Mutational analysis of an antibody Fv designed against a sulfur carrier protein

The target is a sulfur carrier protein from Sedimentibacter, or possibly one domain of it: MITVNNREIEFHQGMTLAEAIKESGEMLDTMTIVFMDDNVFQHDKLHEKMLEGFENIKLLKIVSGG

The starting Fv, numbered sequentially along each of VH and VL, is: VH: EVQLQQSGAELVRPGASVKLSCTASGFTYKHDRTHWVKQRPEQGLEWIGRINLRSGETRYAPKFQDKATITADTSSNTAYLQLSSLTSEDTAVYYCTRPDYDEPGAFAYWGQGTTLTVSS VL: DIQMTQTTSSLSASLGDRVTISCRASQDVIGLLNWYQQKPDGTVKLLIYYASNLYSGVPSRFSGSGSGTDYSLTISNLEQEDIATYFCQQVLELPYTFGGGTKLEIK

Here is the predicted structure of the unmutated complex.
């Protein structure tokens, strides 16, 4: 079972990290950091990362506010 | 209240193995990571690895790949750190720690530490 | 691996002082840097997460700042209970790494 921000996503063979984020309905913008398995993934690598079906994905908004 | 309770101090001989434990209470199912950190006297903190309690998946720092084995027993809410082929370099305080589920890597909860002494 | 450097290994200051502890990363960590306090008895507490966010229950005299490779922890109005060693930590990539620590003593 895959999660994106604690939302359960149905896994299928060949699913990529980019696909899981898209299926979650979460917005991915330049201020969004992608954590998977306690590691950060660059936005241009999301389509290359194949999932195994157990991953927990967190999308974080890093806001430097003042 | 959320707590991480670690097993007691260990005194062991070189070449032996040891298994340290970390029992969690007050956590929800959303807290699914337990990490282990080593601190040698007068030195900084070293991340050893972690286990995802929901999937059983583990990650290790390369330095600890052949030294440490992290396991868990979800029925007792306990994570374990097994250290093999002990040497004096393994003498340290070992902490278990957990982030909050909303802040990956930000270790909000710490056990009290377990002192391991490897002595000839 | 990303190296975290705290060039000041120990620091002495007076009660009421403002103290700044520095941390440098070997590469840009994009604000994914945390600060911890370790008391002499070994107790470790999270102070600041992701560069500048004050963790719940931490006194407001603690603050974090910085970006890129250079980060700082500031303690205003230093109190006796602030005697501790302070560690920075990057969480951009595994293995997570910590600075060597800065031990704070009160004169």

All structures and effects described here are computed predictions, not measurements, and real binding may differ.

Under VH R33->I, predicted binding to the target is about the same as for the starting design. In CDR-H1, R33 forms a salt bridge with target D38, whereas isoleucine simply rests against target D37 and D38. VH R50 also loses its salt bridge to D38, and VL L92 leaves target V40. New hydrogen bonds, from VH H35 to D38 and VH N52 to D37, may compensate. The starting design remains the current lead.

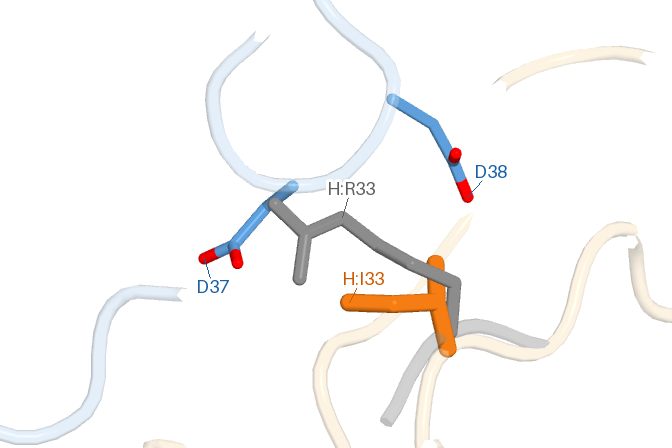
VH R33->I beside target D37 and D38, with the old side chain overlaid in gray on the new pose, the new one in orange and target residues in blue. In every panel, a dashed line is a polar contact in that particular model; the text goes by what most predictions agree on, which may be fewer bonds.

For VL L94->I, the expected affinity is essentially unaltered. This CDR-L3 residue trades packing against target D38 for a backbone hydrogen bond to target N39, while VH Y101 settles against target K58. The exchange appears to be an even one, and the mutation is not retained.

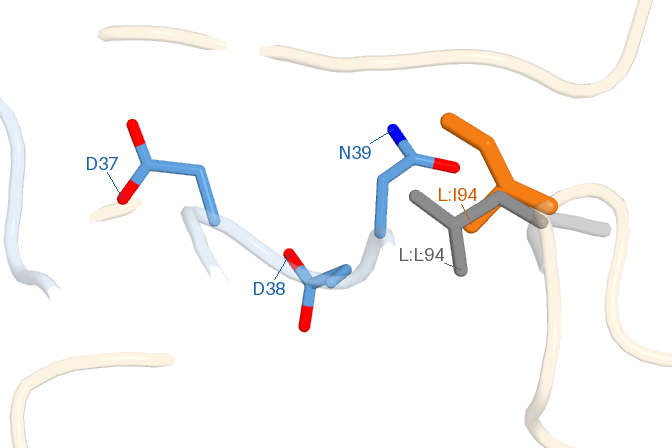
VL L94->I with target D37, D38 and N39.

With VL L92->A and VL L94->F together, predicted binding improves over the current lead. Alanine gives up most of the contact with target V40, but the broad phenylalanine ring covers target N39 as well as D38. VH H35 and N52 gain hydrogen bonds to target D38 and D37, respectively, and VH R50 loses its salt bridge. Wider coverage of this target loop is a plausible cause, although the mutations cannot be credited separately. Both are carried forward.

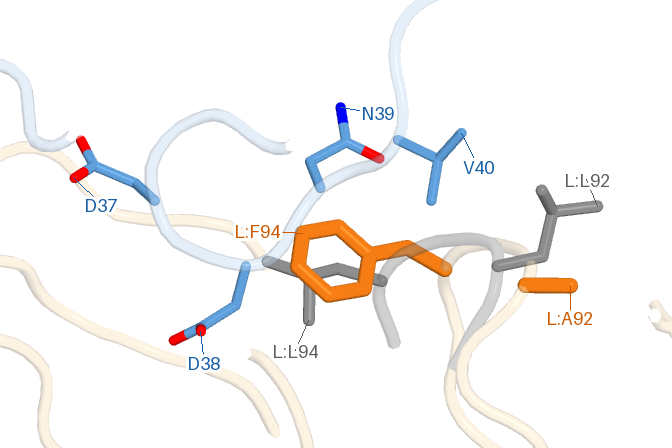
VL L92->A and L94->F with target D37, D38, N39 and V40.

In the mutant combining VH H35->Y and VL Y96->E, the modelled hold on the target is weaker. Tyrosine at VH 35 preserves the hydrogen bond and packing with target D38. At VL 96, however, a hydrogen bond to the D38 backbone gives way to a negative charge near that aspartate. VH R33 shifts its salt bridge to target D37 and VH R50 pairs with D38, while the hydrogen bonds of VH R50 and N52 to D37 disappear. Repulsion is a likely contributor, though the bulkier VH 35 may matter too. Neither mutation is kept.

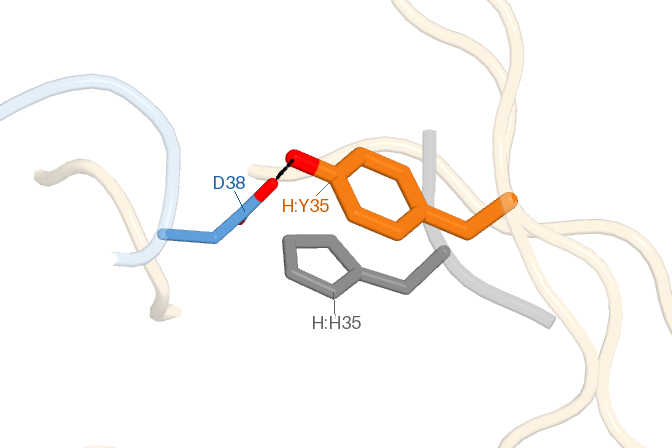
VH H35->Y with target D38.

The prediction for VH K30->R is that binding holds steady. Both basic side chains only graze target N6 and N56, so this conservative exchange in CDR-H1 has little to alter. The lysine stays.

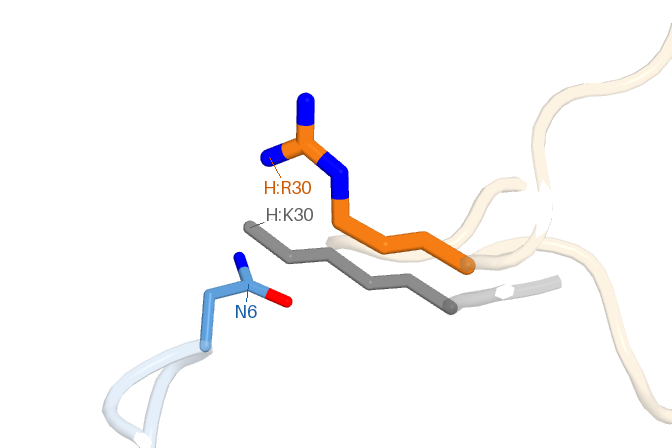
VH K30->R with target N6.

Mutant VH A108->I, assessed against the target, shows a gain in predicted affinity. Neither residue at this CDR-H3 position makes a lasting target contact, and the only addition is packing of VH R50 against target D37. The contacts do not readily explain the gain; the larger side chain may support the loop from within. This mutant becomes the current lead.

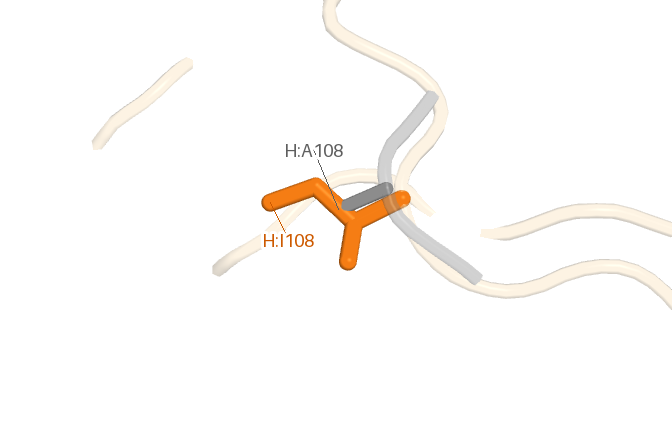
VH A108->I, with no target residue close enough to be drawn.

Under VL I30->F, binding is predicted to be much worse. The CDR-L1 isoleucine lies against target I33 and I62, whereas phenylalanine reaches only I62. VH N52 also loses its packing on target D37, and new hydrogen bonds from VH R33 and Y101 to target N56 and N6 do not make up the difference. This hydrophobic patch seems to need a particular shape, which a flat ring does not supply. I30 is retained.

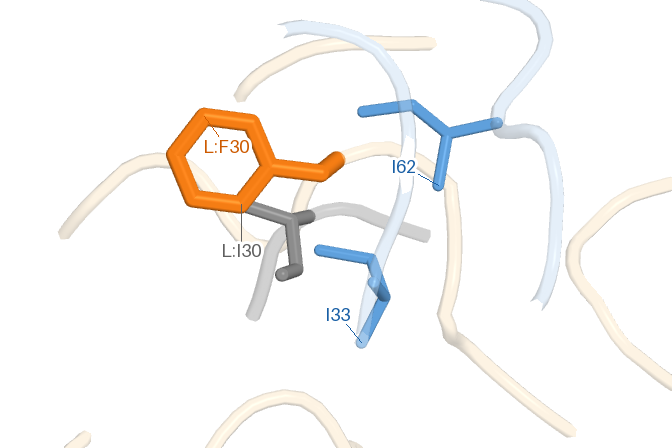
VL I30->F with target I33 and I62.

For VH D102->K combined with VL I30->G, the expected affinity is severely compromised. The complex cannot be modelled reliably, so the new contacts are unknown. Glycine removes the side chain that covers target I33 and I62, and lysine puts a positive charge at a CDR-H3 position that lightly touches target N6 and K58. Either could be responsible, and both are discarded.

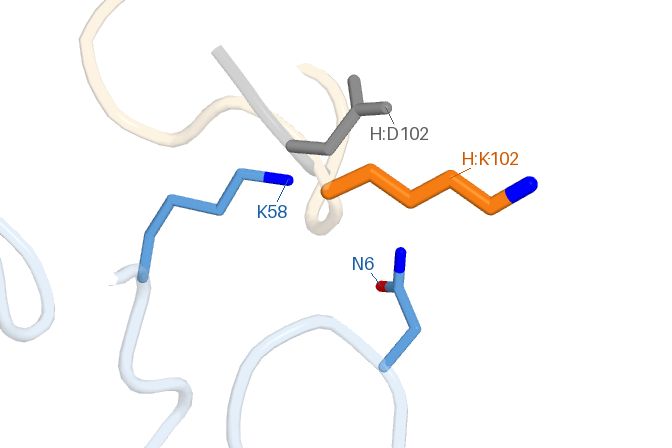
VH D102->K with target N6 and K58.

With VH D32->V, predicted binding improves greatly over the current lead. The CDR-H1 aspartate sits close to target D37, a pairing of like charges. Valine removes that charge, and its backbone hydrogen-bonds to target N56. VH K30 and R33 also form hydrogen bonds with N56, and the backbone of VH D102 bonds to target K58. Relief of the repulsion probably lets the heavy-chain loops seat more closely. The mutation is carried forward.

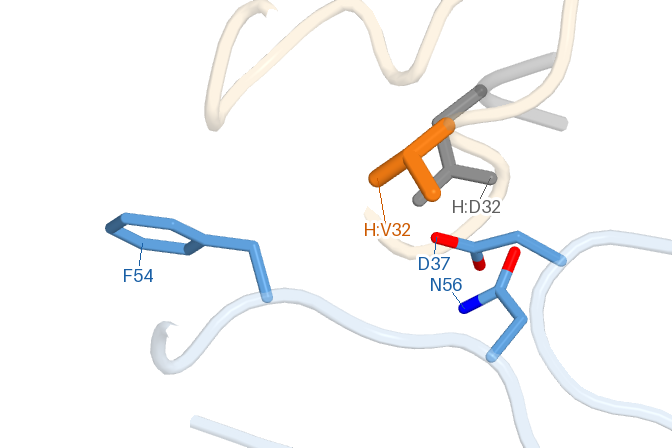
VH D32->V with target D37, F54 and N56.

In the mutant carrying VH R50->P and VL F94->G, the computed hold on the target is far weaker. R50, in CDR-H2, packs against target D37 and hydrogen-bonds to its backbone, while F94 covers target D38 and N39. Neither replacement maintains a contact. The binder shifts, and although VH R33 gains a salt bridge to D37, the bonds from VH Y29 to target E8 and VH K30 to target N56 are lost. Stripping both supports from the acidic loop appears to unsettle the wider interface, and the pair is rejected.

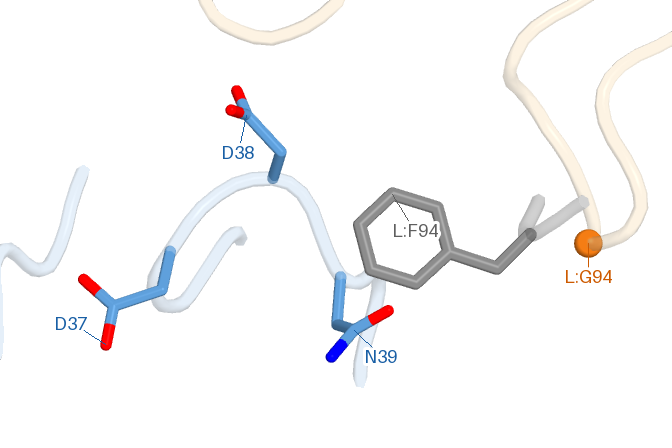
VL F94->G with target D37, D38 and N39.

For VL A92->K, the prediction is that binding stays about level. Lysine, like alanine, only brushes target V40, which suggests a tolerant position at the edge of the interface. The current lead keeps its alanine.

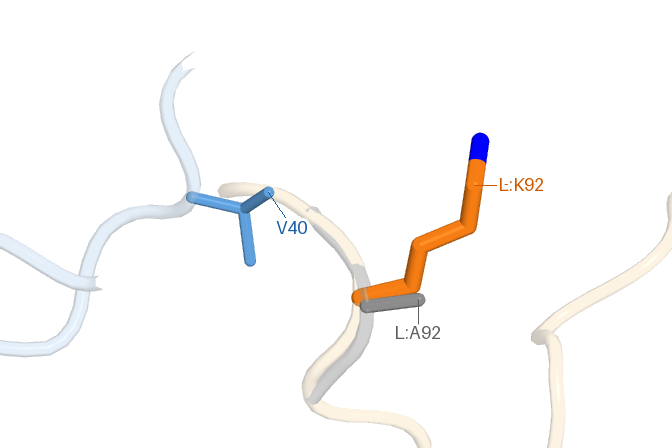
VL A92->K with target V40.

The mutant with VH H35->Y and VL I30->L shows a large loss in predicted affinity. Tyrosine again preserves the contacts with target D38, but leucine only skims target I33, V40 and I62, where isoleucine packs on I33. VH R50 gains a salt bridge to D38, yet VH Y29 loses target M1 and E8, and VH K30 loses its bond to target N56. Both mutants containing Y35 fare poorly, as do all those replacing I30, so neither change can be singled out. Neither is adopted.

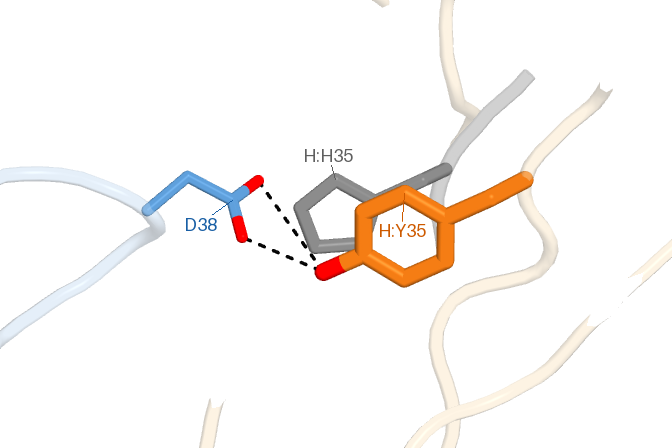
VH H35->Y with target D38.

Under VH D102->E, modelled binding is essentially unaffected. The hydrogen bond to target K58 comes from the binder's backbone and survives the longer side chain, which also keeps the negative charge. D102 remains in place.

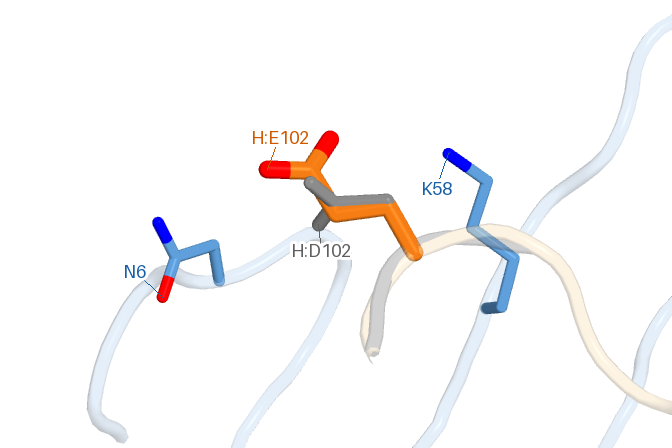
VH D102->E with target N6 and K58.

For VH N52->D, the expected affinity is sharply reduced. This CDR-H2 asparagine hydrogen-bonds to target D37 and to the backbone of target F54. Aspartate has nearly the same shape, but lacks the amide donor and brings a negative charge next to D37, which probably explains the loss. The contacts of VH Y29 with target M1 and E8 also go, as does the bond from VH K30 to target N56, despite new contacts from VH E57 and Y101. The asparagine is kept.

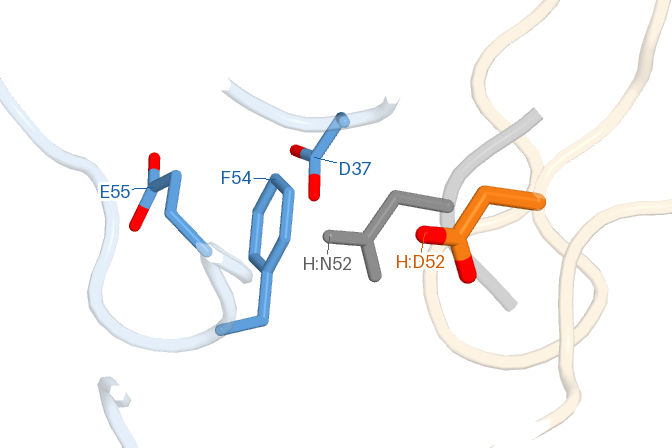
VH N52->D with target D37, F54 and E55.

With VH S55->F and VH P104->F together, predicted binding deteriorates markedly relative to the current lead. S55, in CDR-H2, makes only slight contact with target E52 and F54, whereas P104, in CDR-H3, nestles against target F35, D38 and K58. No dependable binding geometry emerges for the mutant. The rings may be too bulky, or the loop may need proline's rigidity, but the causes cannot be separated. Both mutations are dropped.

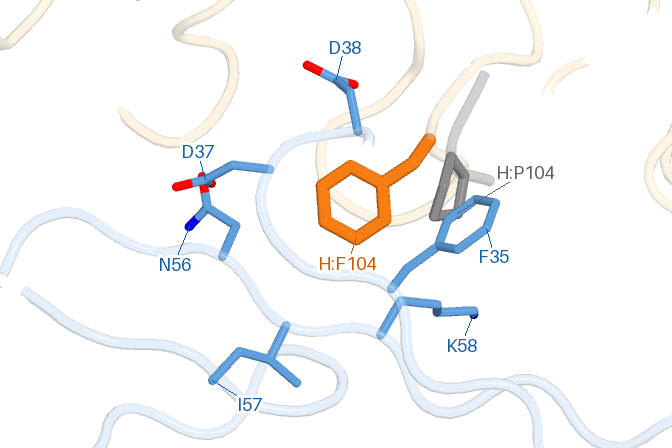
VH P104->F with target F35, D37, D38, N56, I57 and K58.

In the mutant with VH Y29->N and VH P99->V, the predicted hold on the target is much weaker. The CDR-H1 tyrosine packs on target M1 and hydrogen-bonds to target E8, and the shorter asparagine does neither. VH K30 and R33 lose contacts with target N56, although VH D102 gains a salt bridge to target K58. Valine, like proline, is only marginally in contact with target D38. Losing the tyrosine is the more visible explanation, but an altered CDR-H3 conformation cannot be excluded. The current lead is unchanged.

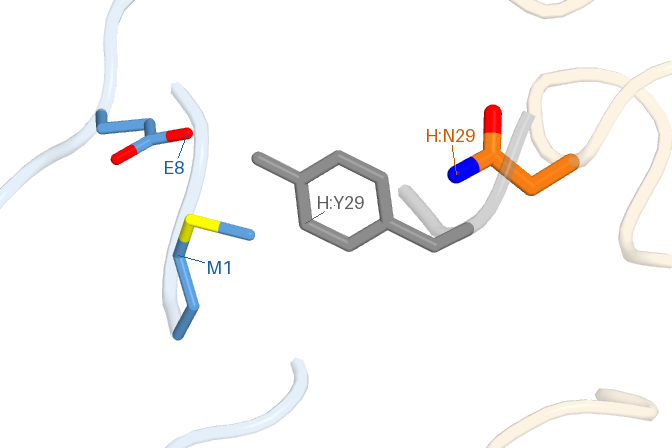
VH Y29->N with target M1 and E8.

The best design overall carries VH D32->V, VH A108->I, VL L92->A and VL L94->F. Its interface is modelled with confidence, and it is predicted to bind far better than the starting Fv: VH: EVQLQQSGAELVRPGASVKLSCTASGFTYKHVRTHWVKQRPEQGLEWIGRINLRSGETRYAPKFQDKATITADTSSNTAYLQLSSLTSEDTAVYYCTRPDYDEPGAFIYWGQGTTLTVSS VL: DIQMTQTTSSLSASLGDRVTISCRASQDVIGLLNWYQQKPDGTVKLLIYYASNLYSGVPSRFSGSGSGTDYSLTISNLEQEDIATYFCQQVAEFPYTFGGGTKLEIK

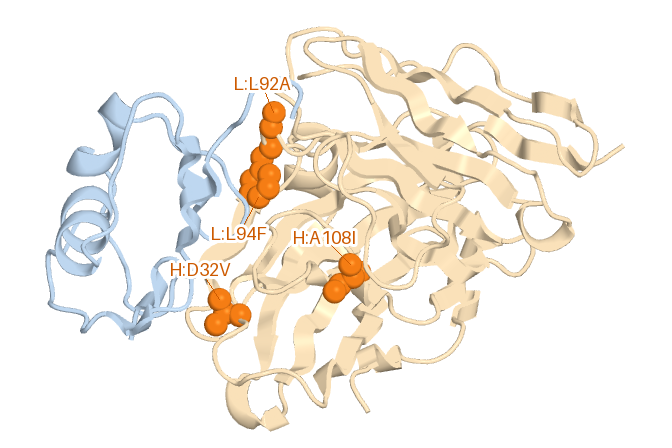
The whole final complex, with the target in pale blue, the binder in pale orange and the side chains that differ from the start as orange spheres.

The predictions favor a binder that surrounds the target's D37 and D38 loop with hydrogen-bond donors and packing surfaces. VH H35, R50 and N52 and VL Y96 supply the donors, and the ring of VL F94 covers D38 and N39. Salt bridges here appear less decisive, since VH R33 can be replaced in the starting design at no evident cost. On the target's hydrophobic strands, the models favor isoleucine at VL 30 against I33 and the compact VH P104 against F35 and K58; VL L32 and Y50 add packing but are untested. Neutral valine at VH 32 suits the approach to target N56, tyrosine at VH 29 bridges target M1 and E8, and isoleucine is preferred to alanine at VH 108 despite lying away from the target.

The clearest feature to avoid is negative charge beside target D37 and D38, particularly at VH 32 and 52 and probably at VL 96, although VH E57 persists near D37 in the best design. The predictions also disfavor an aromatic ring at VL 30 and, on the evidence of paired mutations only, tyrosine at VH 35 or shortening of the side chains that pack against the target at VH 29, VH 50 and VL 94. VL 92 appears tolerant, as do conservative exchanges at VH 30 and 102.